The target was the antitoxin Xre/MbcA/ParS-like toxin-binding domain-containing protein from Pseudomonadota.

Target sequence: MTHAQLAQSKVVSGFVDSLQEPRTPYISPKRLSQALGVKVANLAQLTGVHRNTLRNPSSERLQGRMREMVKVISAATELTGDVDKAIYWYRNEPIADYGHRTAAELVAGGQVEAVLAFIRDLENGARG

Starting minibinder sequence: SNEENKELLKKVREAIIDGLKSPKEKIEELKKQLREGLKDNPDGANVFLADLDRIEEYRKEQEQ

The predicted pose of the binder on its target:
């Protein structure tokens, strides 16, 4: 493992850790919304869950959707080396291959695997 | 190799994000692969081993 790989891995690990409450593997909706620059209420649209689901932050439905978002953002962070650039891309950059939808729109619509595959193709220098 | 370690770290990262949804057996296998694959870089391995251990600590608390 190179020094650059270790540095990128530590950046991603630090990001994931910042989203969890201390001593728990559960993602905090408050911390995730703060990292994304949105209000917690707006997380319903980004996660694709009904607003009522946000009333139970530990619900498996909400946690599963947040894990999907974090997996995508983390994979993008490994490419950029910069979590803020990855979040900007996630929220704002249209992906031509997917009808100019953003990664956020694709994830909210349940197409997480498509976004992860797209990121893998970028890592390999191919558009598949 | 560098390519095998990249793939291993991606699997470890996803397991950490999955938390308690990651089966215990998967966590133990990933720890074994980390120790062997990063044998020459124990400080790097320890970062990820600590994260995986945190999952198992929480799992034990849930079982009580």

All structures and effects on binding described here were computed rather than measured, and are best read as plausible guesses.

The first design carried Ile17→Phe, which on a quick pass seemed to hurt predicted binding badly. In the starting binder, Ile17 of helix 1 rested against target residues Val16, Arg67, Val70 and Lys71. With phenylalanine, the binder could not be placed reliably on the target. The ring was probably too bulky for a site formed by two valines and the aliphatic stems of two basic side chains.

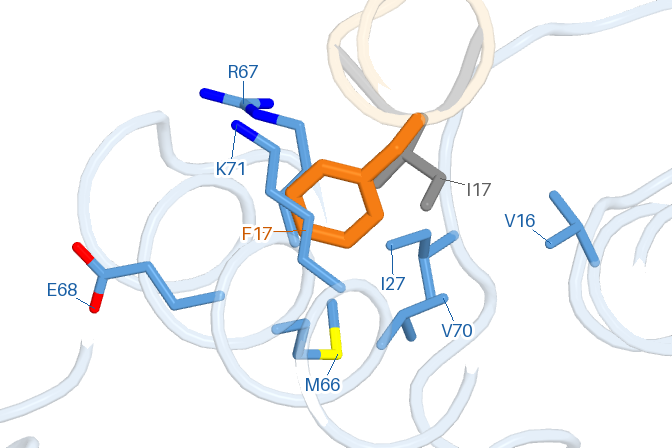
Ile17→Phe overlaid on the starting pose near target Val16, Arg67, Val70 and Lys71, with the old side chain gray, the new one orange and target residues blue. Dashes in these pictures mark polar contacts in a single prediction; some don't hold up in repeat predictions, and the text doesn't count them.

Scoring Leu38→Trp, also made from the starting design, suggested poorer predicted binding. Leu38, in binder helix 2, had touched the target's Met1. The variant gave no dependable model of the complex, so the cause was uncertain, though the much larger indole may not have fitted beside that methionine.

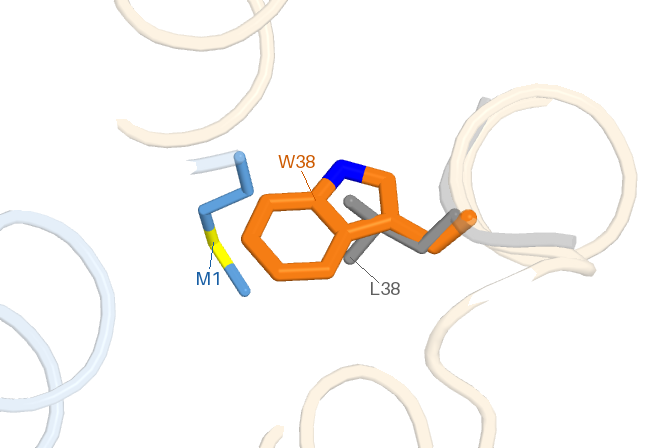
Leu38→Trp overlaid on the starting pose beside target Met1.

Predicted binding after Arg13→Pro was sharply reduced. From helix 1, the arginine had lain against target Val12 and Ser74 and formed a salt bridge with target Glu78. The variant's position on the target was unresolved. Proline lacks the backbone NH that a helix needs for hydrogen bonding, so it plausibly distorted helix 1.

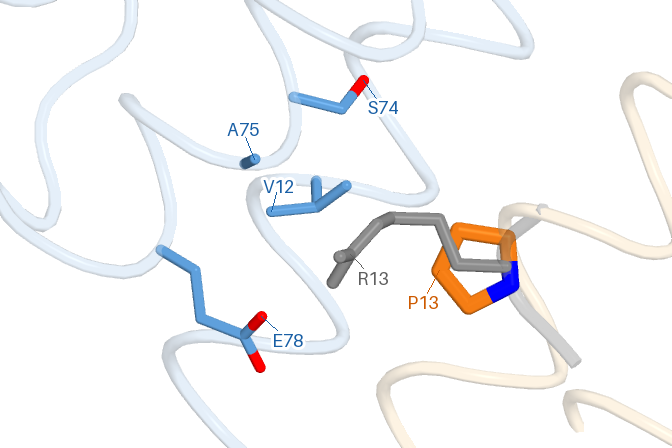
Arg13→Pro overlaid on the starting pose near target Val12, Ser74 and Glu78.

A first look at Ile17→Glu pointed to a large loss of predicted binding. The isoleucine's packing against target Val16, Arg67, Val70 and Lys71 again gave way to an uncertain complex. Although the basic neighbors might seem to invite an acid, burying a carboxylate against the valines was probably costly. The starting sequence remained the best design so far.

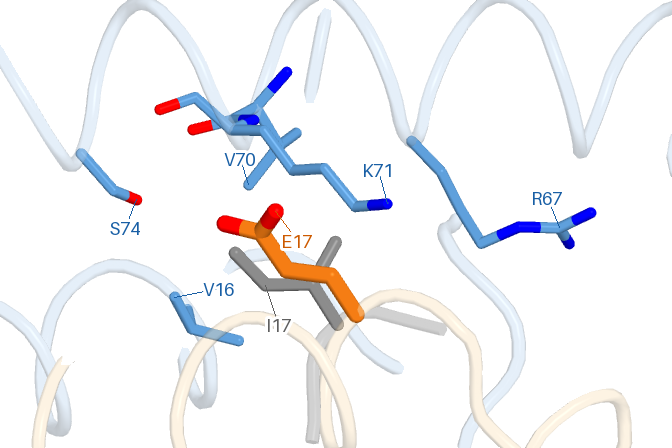
Ile17→Glu overlaid on the starting pose among target Val16, Arg67, Val70 and Lys71.

Scoring Val47→Tyr suggested much better predicted binding. The valine, in helix 3, had only grazed target Lys10 and Ser13, whereas tyrosine reached far enough to pack against that lysine. An aromatic ring can lie along a lysine's methylene chain, which may explain the gain. Elsewhere, the binder's own Lys10 came into contact with target Glu78. This became the best design so far, and Tyr47 was carried forward.

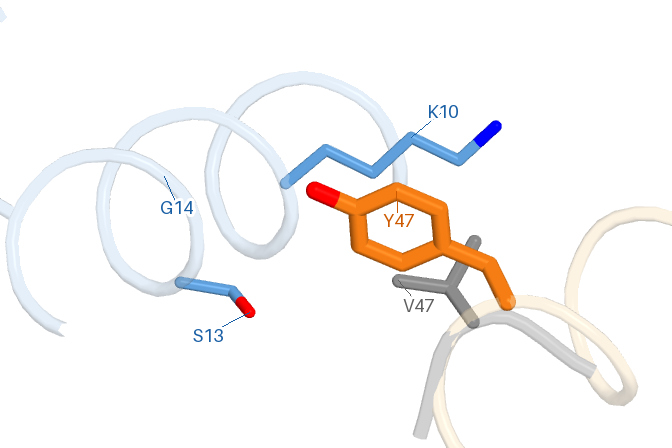
Val47→Tyr with target Lys10, Ser13 and Gly14.

Modelled binding improved after Asp51→Arg was added. The aspartate in helix 3 had hydrogen-bonded to target Ser13, but it also sat near the negative charge of target Asp17. Arginine gave up the hydrogen bond and formed a salt bridge with that acid. Turning a repulsion into an attraction was the likely benefit. The design with Tyr47 and Arg51 became the best so far and the basis for the next substitution.

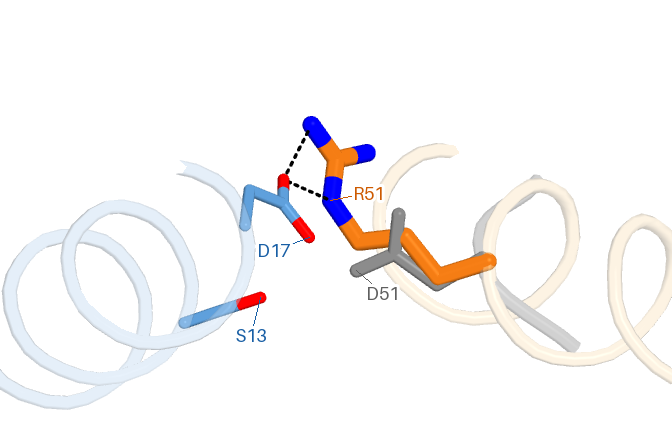
Asp51→Arg with target Ser13 and Asp17.

On a quick pass, Leu9→Ile seemed to weaken predicted binding greatly. In the best design so far, Leu9 of helix 1 touched both Met1 and Ser9 of the target, but isoleucine kept only the methionine. Binder Arg13, Leu38 and Phe48 also lost their packing against target Ser74, Met1 and Leu6, respectively. Moving the side chain's branch closer to the backbone apparently changed how the whole binder sat, even though size and hydrophobicity were conserved.

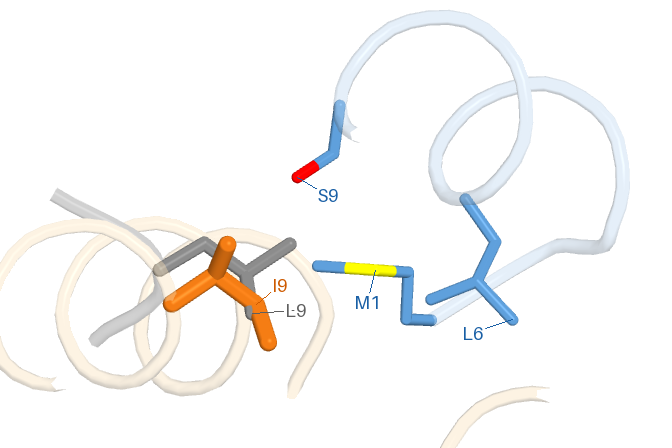
Leu9→Ile with target Met1, Leu6 and Ser9.

When Arg54→Tyr was scored, expected binding came out far poorer. Arg54 in helix 3 had only brushed target Asp17. Tyrosine packed against the target loop residues Arg23 and Thr24 and hydrogen-bonded to their backbone, while binder Tyr47 and Arg51 gained hydrogen bonds to target Asp17 and Gln20, respectively. Binder Lys6 no longer sat near the like charge of target Arg127. Against that, binder Lys10 lost its contact with target Glu78, and binder Phe48 its contact with target Leu6. These largely favorable-looking changes did not explain the drop, and Arg54 was retained.

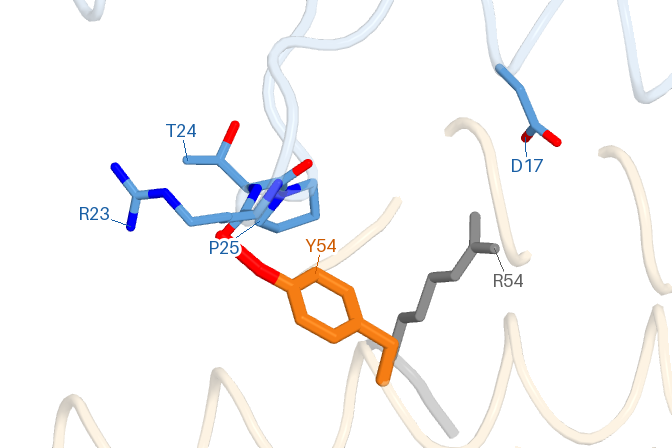
Arg54→Tyr with target Asp17, Arg23, Thr24 and Pro25.

Predicted binding after Lys6→Arg was essentially unchanged. The lysine in helix 1 had formed a salt bridge with target Glu123 while lying near the positive charge of target Arg127. Arginine lost the bridge and packed against Arg127, with the like charges still close. The new packing may have offset the lost pairing. The best design so far kept Lys6.

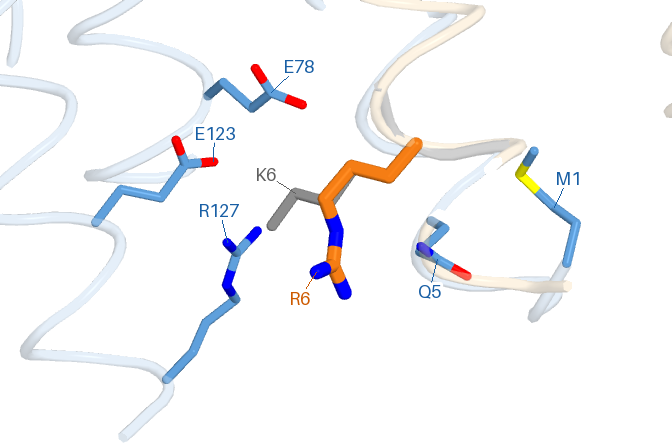
Lys6→Arg with target Glu78, Glu123 and Arg127.

At first pass, Glu3→Tyr appeared to hurt computed binding. Glu3, near the start of helix 1, had formed a salt bridge with target Arg127, and tyrosine found no lasting partner on the target. Binder Phe48 also lost its contact with target Lys10, although binder Lys6 was no longer close to Arg127. Removing a negative charge from the vicinity of that target arginine may have contributed to the decline.

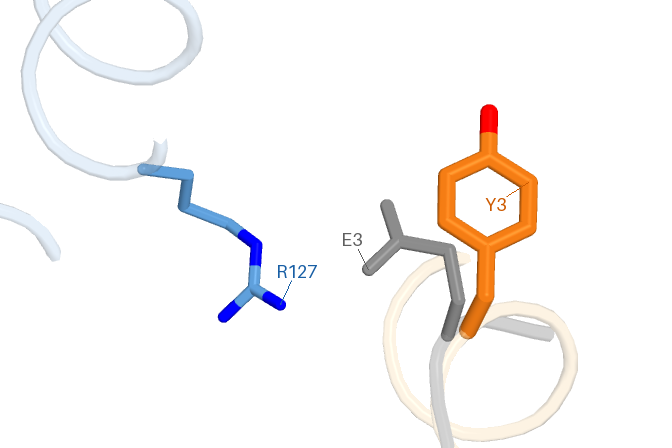
Glu3→Tyr with target Arg127.

Scoring Glu3→Asp suggested about the same predicted binding as the best design so far. The shorter acid also lost the salt bridge to target Arg127 and made no consistent contact in its place. The bridge itself therefore seemed dispensable. Aspartate may have fared better than tyrosine because it preserved the negative charge, which can act at a distance and also suits the start of a helix. Glu3 stayed.

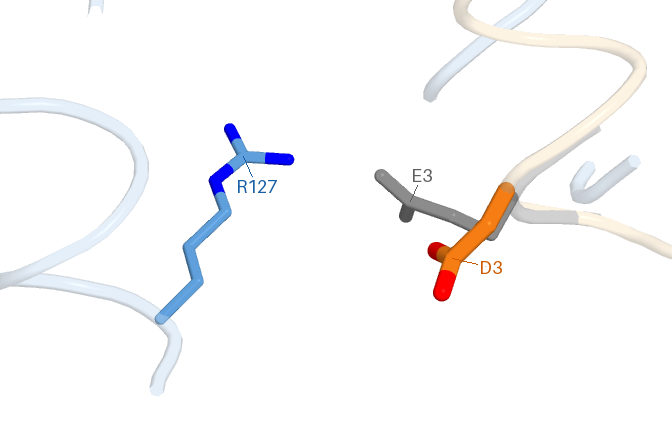
Glu3→Asp with target Arg127.

Modelled binding fell steeply after Phe48→His. From helix 3, phenylalanine had covered target Leu6, Ser9 and Lys10, whereas histidine made only a hydrogen bond to that serine. Binder Leu9 also lost its contact with the serine. Binder Arg13 gained a hydrogen bond to target Ser74, and binder Arg51 came to rest against target Ser13, but these apparently could not make up for the smaller, more polar ring.

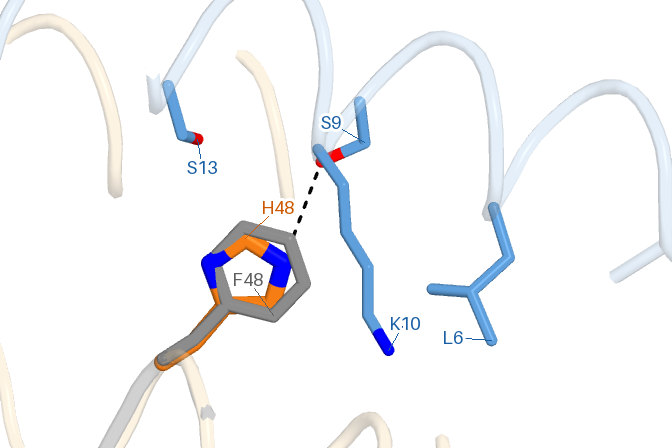
Phe48→His with target Leu6, Ser9, Lys10 and Ser13.

A quick pass on Lys6→Asp indicated much weaker predicted binding. Reversing the charge turned the repulsion from target Arg127 into a salt bridge, but it removed the bridge to target Glu123 and put an acid close to both that residue and target Glu78. Binder Arg13 also stopped packing against target Ser74. Since arginine had been tolerated here without the Glu123 bridge, repulsion from the target's acids was the likelier cause.

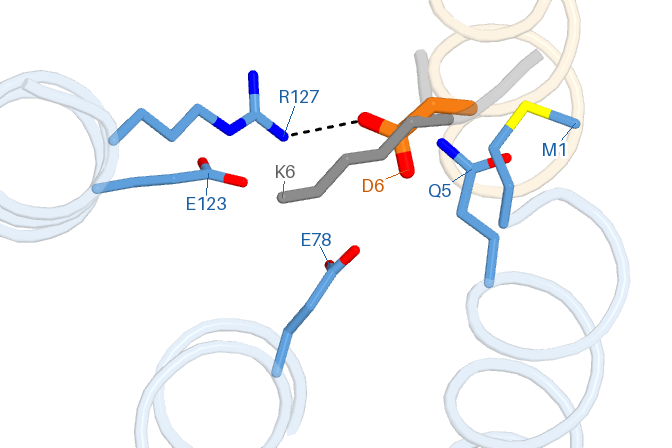
Lys6→Asp with target Glu78, Glu123 and Arg127.

Scoring Leu9→Glu pointed to far poorer predicted binding. Leucine's packing against target Met1 and Ser9 was replaced by a hydrogen bond to the serine. Binder Arg13 left target Ser74 and hydrogen-bonded to target Ser9 and Ser13, while binder Asn5 and Leu38 both lost touch with target Met1. As at binder position 48, new hydrogen bonds seemed a poor exchange for well-fitted nonpolar contact.

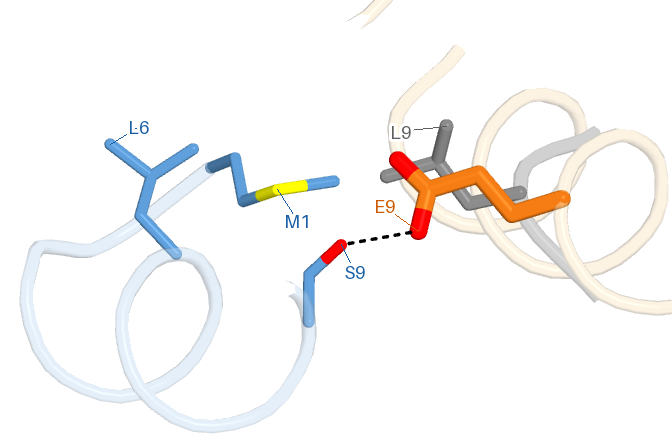
Leu9→Glu with target Met1, Leu6 and Ser9.

Expected binding after Arg13→Ile was improved. Isoleucine gave up the arginine's salt bridge with target Glu78 and its contact with target Ser74, kept target Val12 and added packing against target Ser9. Binder Leu38 and Phe48 lost their contacts with target Met1 and Leu6, respectively. A compact hydrophobic side chain probably suited this patch better than a long charged one, which also suggested that proline's problem here had been its backbone. Ile13 joined Tyr47 and Arg51 in the new best design so far.

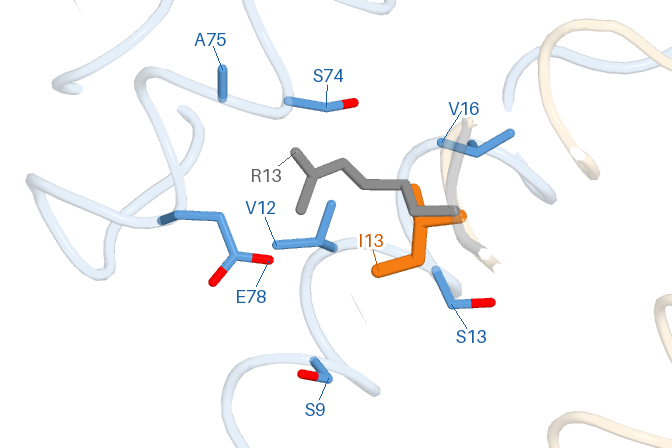
Arg13→Ile with target Ser9, Val12, Ser74 and Glu78.

On a first look, Leu20→Pro seemed to hurt predicted binding. Leu20, in the loop after helix 1, had leaned on target Pro25, and proline touched both that residue and target Tyr26. Binder Lys21 gained a salt bridge with target Glu60, and binder Tyr47 and Arg51 hydrogen-bonded to target Ser13, the latter through the serine's backbone. The added contacts did not account for the decline, though proline may have strained the binder's loop.

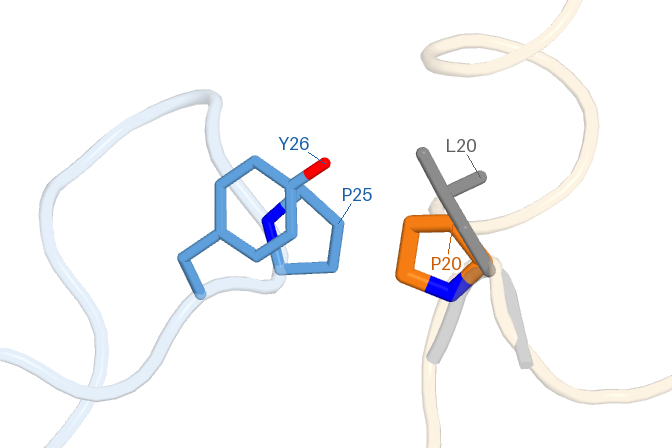
Leu20→Pro with target Pro25 and Tyr26.

Scoring Leu20→Met suggested little change in predicted binding. Methionine lay against target Pro25 as leucine had, so either flexible hydrophobic side chain seemed adequate. Binder Tyr47 gained a hydrogen bond to target Ser13, and binder Arg51 bonded to that serine's backbone and to target Gln20, without an evident net benefit. Leu20 was kept.

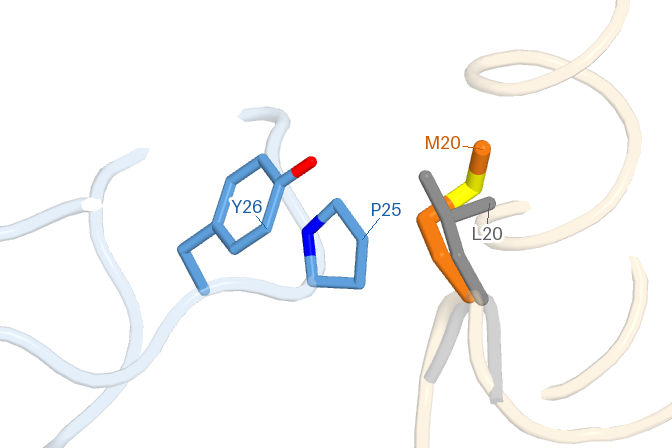
Leu20→Met with target Pro25 and Tyr26.

The best design overall combined Arg13→Ile, Val47→Tyr and Asp51→Arg. It ranked far above the starting design in predicted binding, and its interface was modelled with confidence.

Final sequence: SNEENKELLKKVIEAIIDGLKSPKEKIEELKKQLREGLKDNPDGANYFLARLDRIEEYRKEQEQ

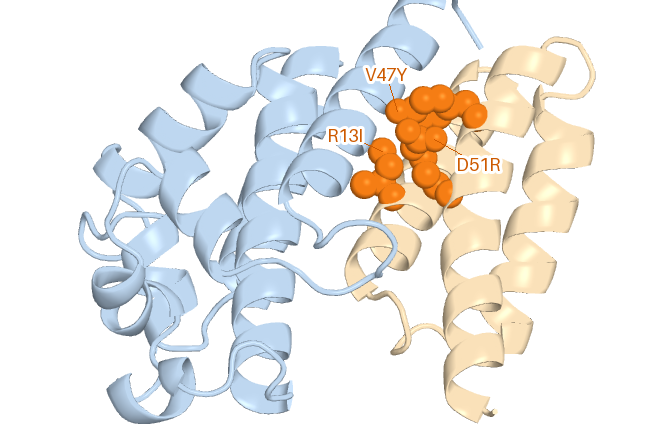
The final complex, with the target pale blue, the binder pale orange and the substituted side chains Ile13, Tyr47 and Arg51 as orange spheres.

Against this target, the predictions favored closely fitted aliphatic side chains along binder helix 1: Leu9 on target Met1 and Ser9, Ile13 on target Ser9 and Val12, and Ile17 among target Val16, Arg67, Val70 and Lys71. On helix 3 they favored large aromatic rings, with Tyr47 on target Lys10 and Ser13 and Phe48 on target Ser9 and Lys10. Binder Tyr58, which was never varied, covered the target loop from Thr24 to Tyr26, and either leucine or methionine served at binder position 20 beside it.

Around this core, the predictions favored complementary charge: an acid at binder position 3, a base at position 6 and arginines at positions 51 and 54. In the final model it was Arg54 that paired with target Asp17, so part of the value of Arg51 may have lain in removing the original acid. Binder Lys10 paired with target Glu123, and binder Asp18 with target Arg67 and Lys71, though neither binder residue was varied.

The predictions disfavored proline at binder positions 13 and 20, acids at 6, 9, 17 and 51, histidine at 48, the aromatic replacements tried at 3, 17, 38 and 54, and even the change of branching to isoleucine at 9. Overall, they favored nonpolar side chains of matching shape, bordered by compatible charges, over additional hydrogen bonds.